# Nanobody designs against tubulin-specific chaperone A

A glutamate on one helix of the target sits among polar side chains from both CDR1 and CDR2 of the starting nanobody. The target is tubulin-specific chaperone A from Debaryomycetaceae, possibly a single domain of it. All structures and changes in binding described here are computed, and no measurement confirms them.

Target sequence: MGPSPLQIKVNALKRLIKEEKLSKQEVAEQEQHINQMKANNADEYELKKQIQVLEESQRMVPEVTKKVAEYRQALKEFLDSYKGDEDVTEAKELL

Starting nanobody: EVQLVESGGGLVQTGGSLRLSCTASGSISSFYRMGWYRQVPGTQYELVAGISRNGRTYYEDSVKGRFTISRDNAKNTLYLQMNSLKPEDTGMYYCAGFDPVLSDDSWGQGTQVTVSS

Numbering is sequential along each chain, not by an antibody scheme. That glutamate, target Glu26, forms a salt bridge with binder Arg33 and accepts hydrogen bonds from binder Tyr32, Ser52 and Asn54. Nearby, CDR3 lies against target Leu16, Met60 and Val64. Each design adds substitutions to the current lead, initially the starting nanobody, and is compared with it.

Design 1. The substitution p.Pro100Ile replaces a CDR3 proline that rests against target Met60, Glu63 and Val64. The modelled interaction gets weaker, and the lead stays. Isoleucine keeps those neighbours and also reaches target Lys67, so lost contact is not the explanation. Proline's ring restricts the backbone and may hold the loop in a useful shape.

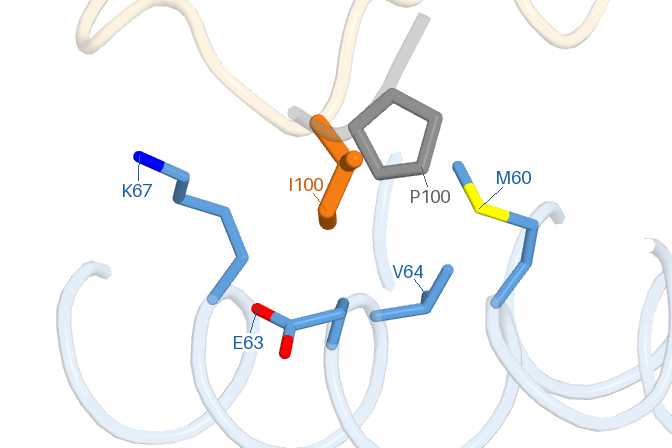
The substitution p.Pro100Ile beside target Met60, Glu63, Val64 and Lys67, with the old side chain gray, the new one orange and target residues blue. Only one of the repeated predictions is pictured each time, with dashes for its possible hydrogen bonds; only those that persist from model to model count as bonds in the text.

Design 2. In CDR2, p.Arg56Phe removes an arginine that lies along target Glu29 and hydrogen-bonds to its backbone and to Gln30. This is expected to help, and the design becomes the current lead. The phenyl ring covers target Gln25, Glu26 and Glu29, whose side-chain carbons may offer it a nonpolar surface. Binder Asn54 also gains a hydrogen bond to target Glu56, while Arg33 loses one to target Ser23, so the benefit could be partly indirect.

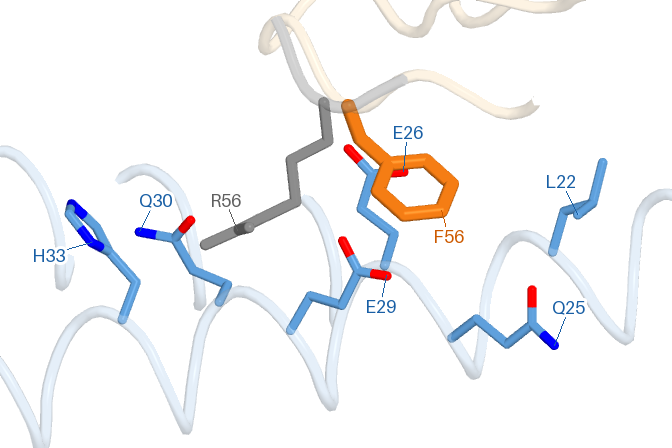
Binder p.Arg56Phe with target Gln25, Glu26, Glu29 and Gln30.

Design 3. The pair p.Arg33Leu/p.Tyr58Val alters CDR1 and CDR2. Arg33 forms salt bridges with target Glu19 and Glu26 and touches Leu22; Tyr58 hydrogen-bonds to target Lys18 and leans on Lys18 and Leu22. The modelled interaction gets much weaker, so neither is kept. Leu33 touches only Glu19, and Val58 only Leu22. New contacts elsewhere apparently cannot make up for the missing polar bonds, though the cost cannot be divided between the substitutions.

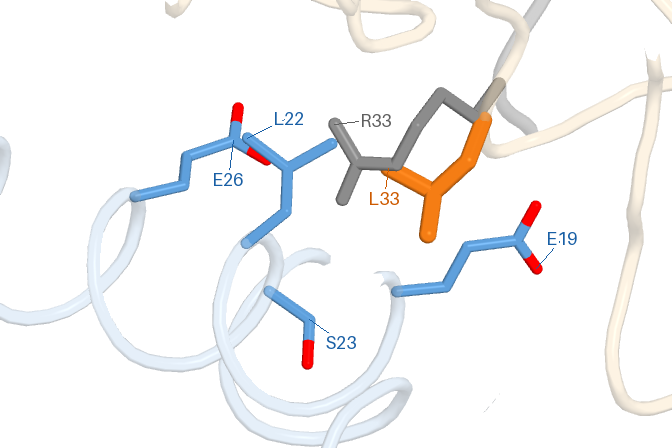
Binder p.Arg33Leu with target Glu19, Leu22, Ser23 and Glu26.

Design 4. With p.Ser30Ile/p.Ser103Lys, two peripheral serines change: Ser30 in CDR1 has no lasting target contact, and Ser103 in CDR3 grazes target Lys67. The modelled interaction gets stronger, and both enter the lead. Ile30 still has no stable partner, Lys103 makes a backbone hydrogen bond to target Tyr71, and binder Val101 leaves target Glu63. A small adjustment of CDR3 may be responsible, but neither substitution is tested alone.

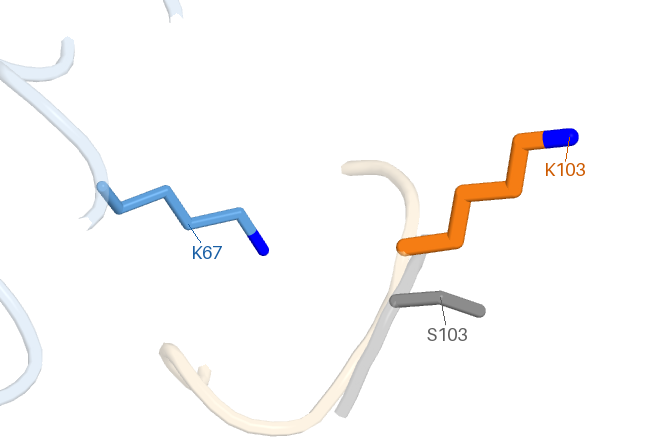
Binder p.Ser103Lys near target Lys67.

Design 5. Next comes p.Arg53Gln/p.Asp99Lys. Arg53 in CDR2 forms a salt bridge with target Glu56, while Asp99 in CDR3 only brushes target Lys67. The pair is expected to hurt badly and is dropped. Neutral Gln53 hardly reaches Glu56, and binder Asn54 shifts its hydrogen bond from Glu56 to Ser57. Lys99 stays near Lys67, bringing like charges together. Either the lost attraction or the added repulsion could matter.

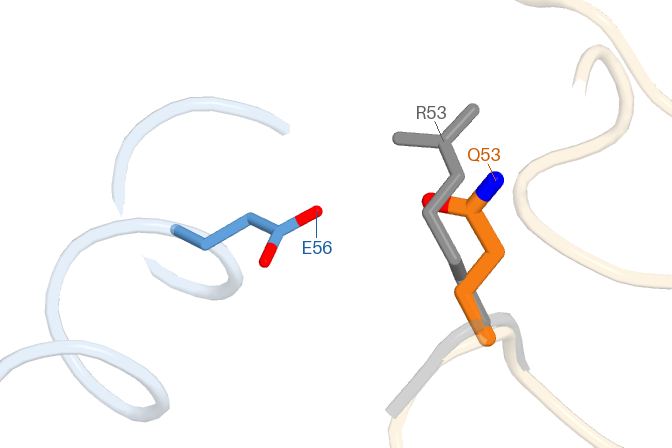
Binder p.Arg53Gln beside target Glu56.

Design 6. In p.Tyr32Phe/p.Pro100Leu, the CDR1 tyrosine being replaced hydrogen-bonds to target Glu26 and contacts Glu26 and Met60. The proline sits on target Met60, Glu63 and Val64, with a backbone hydrogen bond to Lys67. A much weaker modelled interaction leaves the lead unchanged. Phe32 lies against Ser23 and Met60, and Leu100 touches the proline's neighbours, but both hydrogen bonds disappear. Binder Phe98 also leaves target Val64, suggesting a disturbed CDR3.

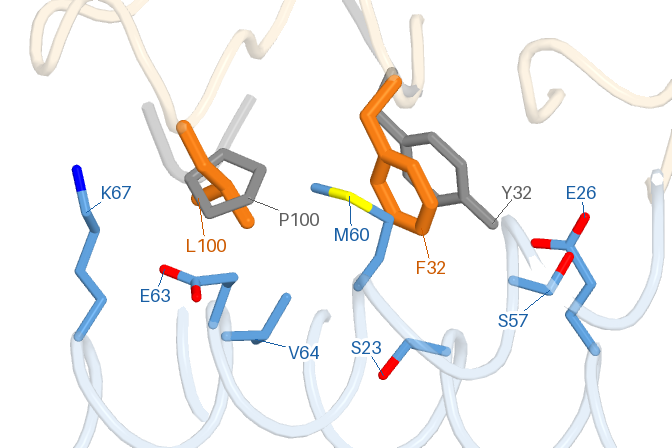
Binder p.Tyr32Phe/p.Pro100Leu with target Ser23, Glu26, Met60, Glu63, Val64 and Lys67.

Design 7. Both substitutions in p.Tyr32Arg/p.Tyr58Arg exchange an aromatic ring for a positive charge. Tyr32 contacts target Glu26 and Met60, and Tyr58 contacts target Lys18 and Leu22. The modelled interaction weakens sharply, and the design is set aside. No reliable binding arrangement emerges, so new contacts cannot be described. Losing both rings and placing an arginine near Lys18 are possible causes.

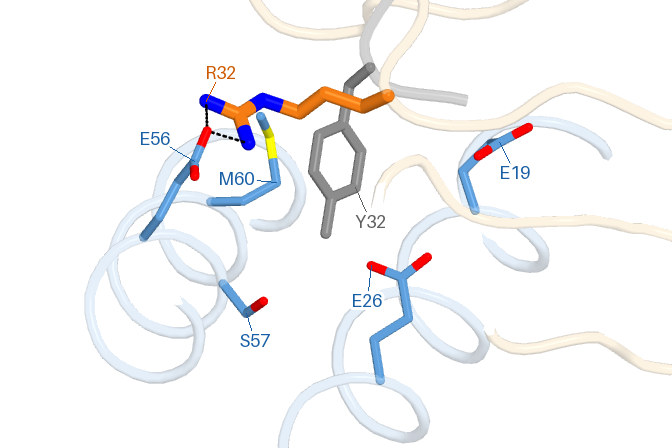
Binder p.Tyr32Arg with target Glu19, Glu26, Glu56, Ser57 and Met60.

Design 8. Here p.Pro100Leu stands alone, replacing the proline that meets target Met60, Glu63, Val64 and Lys67. It is expected to hurt greatly and is not adopted. Leu100 retains only Met60, and the backbone hydrogen bonds from binder positions 100 and 102 to Lys67 are lost. This substitution could by itself account for design 6, and it supports the idea that proline shapes the loop.

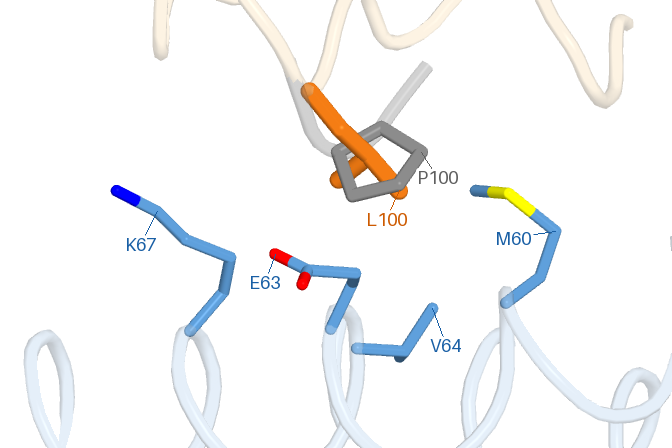
Binder p.Pro100Leu with target Met60, Glu63, Val64 and Lys67.

Design 9. The single substitution p.Arg33Tyr replaces the arginine that bridges target Glu19 and Glu26 and touches Leu22. The modelled interaction gets weaker; Arg33 stays. Tyrosine makes only glancing contact with target Glu19, Ser23, Glu26, Met60 and Val64, although binder Asp99 gains a backbone hydrogen bond to Lys67. Like leucine in design 3, it lacks the positive charge that probably suits a position between glutamates.

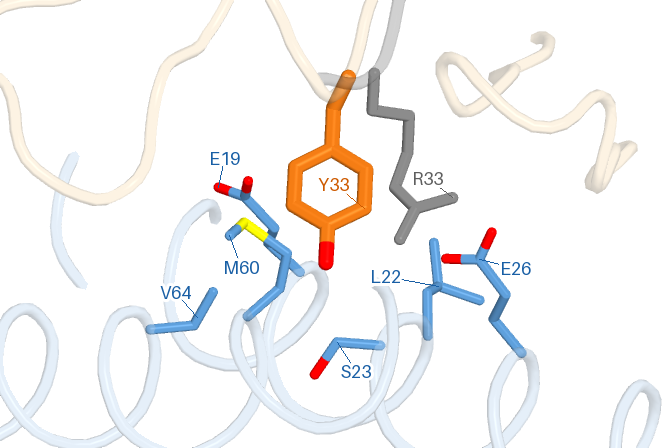
Binder p.Arg33Tyr with target Glu19, Leu22, Ser23, Glu26, Met60 and Val64.

Design 10. Within CDR3, p.Pro100Met/p.Leu102His changes the proline over target Met60, Glu63 and Val64 and a nearby leucine; both hydrogen-bond to target Lys67 through their backbones. The modelled interaction becomes far weaker, and the lead holds. Binder Met100 keeps Met60 and Glu63, His102 finds no steady partner, and Phe98 leaves target Glu19. Loss of loop shape again fits, although histidine may share the responsibility.

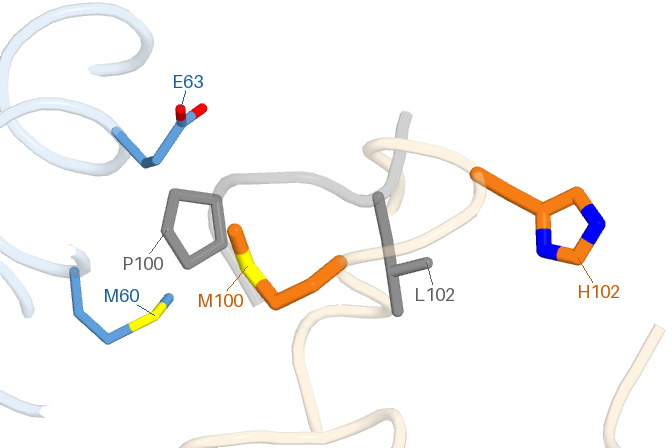
Binder p.Pro100Met/p.Leu102His near target Met60 and Glu63, with the old binder superimposed on the new pose.

Design 11. The CDR2 pair p.Phe56Arg/p.Tyr58Val removes the ring over target Gln25, Glu26 and Glu29, and the tyrosine against Lys18 and Leu22. This is expected to hurt substantially, and both are discarded. Arg56 gains a salt bridge with Glu29, but Val58 reaches only Leu22, and framework Leu47 also loses Lys18. Valine appears in design 3 too, which casts suspicion on it without isolating it.

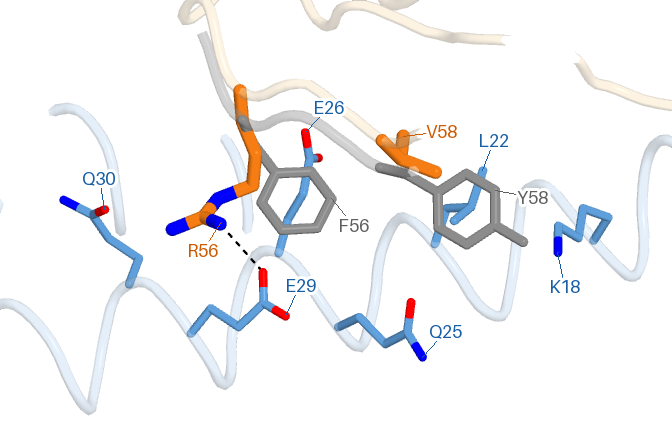
Binder p.Phe56Arg/p.Tyr58Val with target Lys18, Leu22, Gln25, Glu26 and Glu29.

Design 12. In p.Asn54Gly/p.Val101Leu, the outgoing CDR2 asparagine touches target Val53 and hydrogen-bonds to Glu56, while the CDR3 valine has no persistent contact. The modelled interaction gets stronger, making this the current lead. Gly54 only skims Val53, and the longer Leu101 reaches target Glu63. Glycine may ease the CDR2 turn, or leucine may add useful packing; their contributions are not separated.

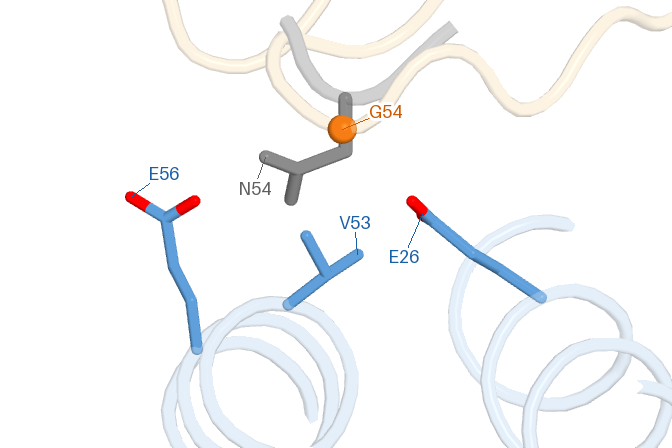
Binder p.Asn54Gly with target Glu26, Val53 and Glu56.

Design 13. The combination p.Tyr32Phe/p.Asp99Gly removes the hydroxyl bonded to target Glu26, from a ring now touching Glu26, Glu56 and Met60, along with the aspartate that grazes target Lys67. It is expected to hurt and is not carried forward. Phe32 settles against Ser57 and Met60, and Gly99 has no regular contact. The missing hydrogen bond or a more flexible CDR3 could be responsible.

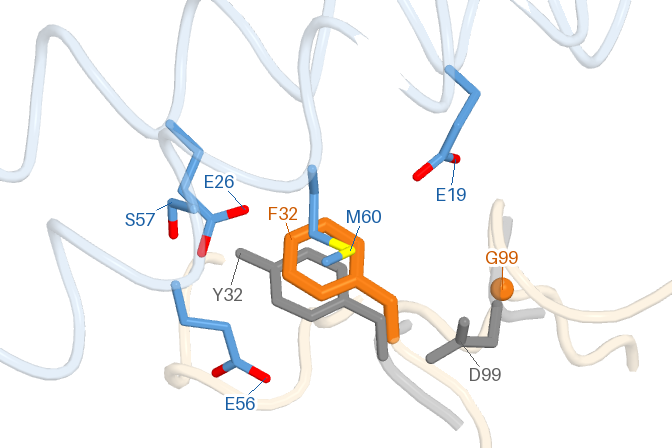
Binder p.Tyr32Phe/p.Asp99Gly with target Glu19, Glu26, Glu56, Ser57 and Met60.

Design 14. For p.Tyr58Glu/p.Leu102Tyr, the old contacts are Tyr58 with target Lys18 and Leu22, and the Leu102 backbone with target Lys67. The modelled interaction gets much weaker, so the lead remains. Tyr102 preserves the backbone hydrogen bond. Glu58, despite its opposite charge, does not pair with Lys18 and touches only Leu22, which binder Arg33 now leaves. The lost contacts point tentatively to position 58.

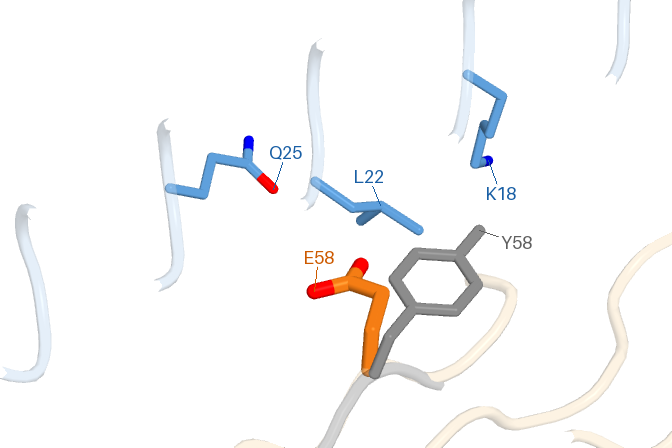
Binder p.Tyr58Glu with target Lys18, Leu22 and Gln25.

Design 15. On its own, p.Phe56Arg restores the starting residue in place of the ring over target Gln25, Glu26 and Glu29. The modelled interaction is essentially unchanged, and Phe56 is retained. Arginine forms a salt bridge with Glu29 and a hydrogen bond to Gln30, while binder Asp105 loses its salt bridge with target Arg15. Polar bonds seem able to stand in for ring packing here, so the advantage in design 2 may depend on neighbours such as the former Asn54.

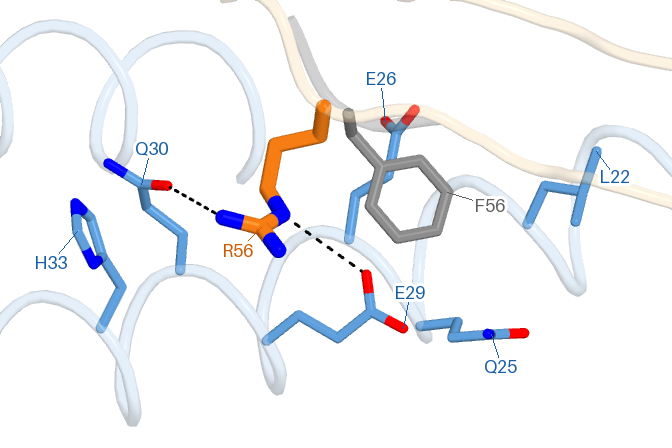
Binder p.Phe56Arg with target Gln25, Glu26, Glu29 and Gln30.

Design 16. The substitution p.Ser52Phe enlarges a small CDR2 residue that hydrogen-bonds to target Glu26. The modelled interaction weakens, and serine stays. Phe52 contacts target Leu22, Ser23 and Glu26, and framework Tyr37 gains a hydrogen bond to Glu19. However, binder Tyr32 loses its packing against Glu26 and Glu56, and Arg33 leaves Leu22. The ring probably crowds its neighbours while giving up serine's hydrogen bond.

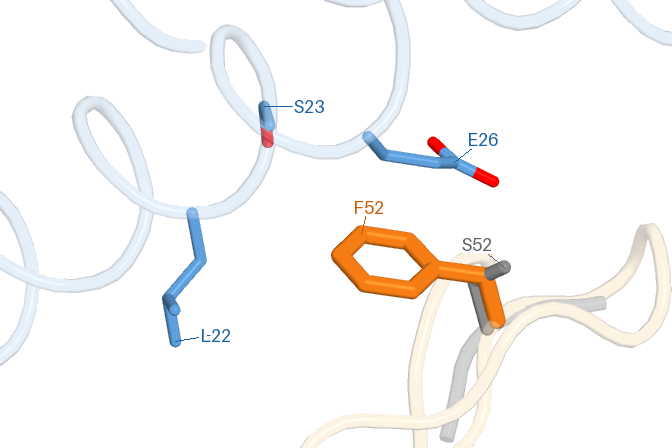
Binder p.Ser52Phe with target Leu22, Ser23 and Glu26.

Design 17. With p.Tyr58Gln, a polar amide replaces the tyrosine that hydrogen-bonds to target Lys18 and lies on Lys18 and Leu22. This is expected to hurt, and the lead is unchanged. Gln58 keeps only Leu22, and framework Trp107 loses target Arg15. Glutamine, like valine and glutamate, misses Lys18, suggesting that tyrosine's reach and flat ring both matter.

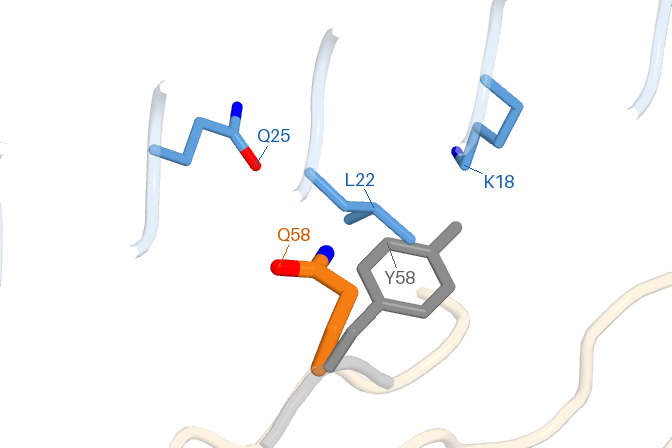
Binder p.Tyr58Gln with target Lys18, Leu22 and Gln25.

Design 18. Tested alone, p.Tyr32Phe deletes the hydroxyl bonded to target Glu26 from the ring that touches Glu26, Glu56 and Met60. The modelled interaction stays about the same, and Tyr32 is kept. Phe32 contacts only Met60, and binder Asp105 loses its salt bridge with target Arg15. The hydroxyl thus appears dispensable, which suggests that the cost in design 13 comes from Gly99 or from the combination.

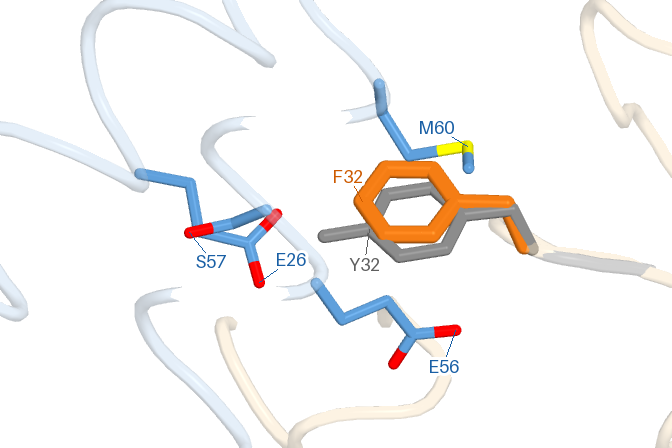
Binder p.Tyr32Phe with target Glu26, Glu56, Ser57 and Met60.

The best overall is design 12, carrying p.Ser30Ile/p.Asn54Gly/p.Arg56Phe/p.Val101Leu/p.Ser103Lys. Its modelled interaction is far stronger than that of the starting nanobody, and its interface is predicted with confidence, although the bond from Lys103 to target Tyr71 is no longer among its contacts.

Final nanobody: EVQLVESGGGLVQTGGSLRLSCTASGSISIFYRMGWYRQVPGTQYELVAGISRGGFTYYEDSVKGRFTISRDNAKNTLYLQMNSLKPEDTGMYYCAGFDPLLKDDSWGQGTQVTVSS

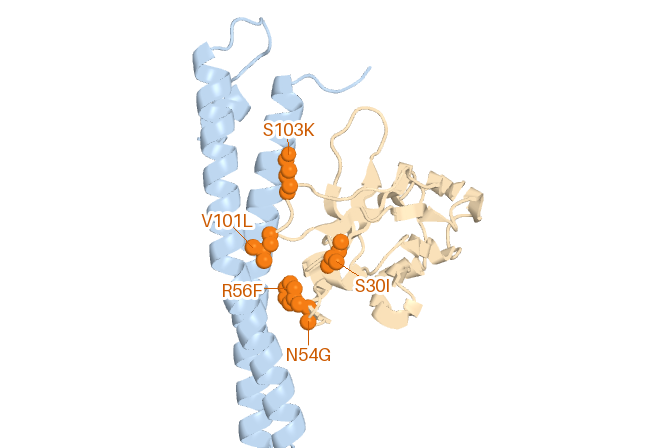
The whole final complex, with the target pale blue, the binder pale orange and side chains that differ from the start as orange spheres.

Against this helical surface, the predictions favor a positive charge at binder position 33, between target Glu19 and Glu26, and a small hydrogen-bond donor at 52. They favor tyrosine at 58 for target Lys18 and Leu22, and proline at 100 over Met60, Glu63 and Val64, with the CDR3 backbone bonded to Lys67. Arg53 opposite target Glu56 and Asp99 seem worth keeping, though each is changed only as part of a pair. Binder Phe98 on target Leu16, Glu19 and Val64, and Tyr37, Asp105 and Trp107 around target Arg15, complete the interface but are untested.

The predictions allow either tyrosine or phenylalanine at 32, against target Met60, and either phenylalanine or arginine at 56 in the final background. They favor Ile30 with Lys103 and Gly54 with Leu101 as pairs. They argue against neutralizing position 33, adding bulk at 52, giving up the ring at 58, or replacing Pro100 with a larger hydrophobic residue, even one that touches more of the target.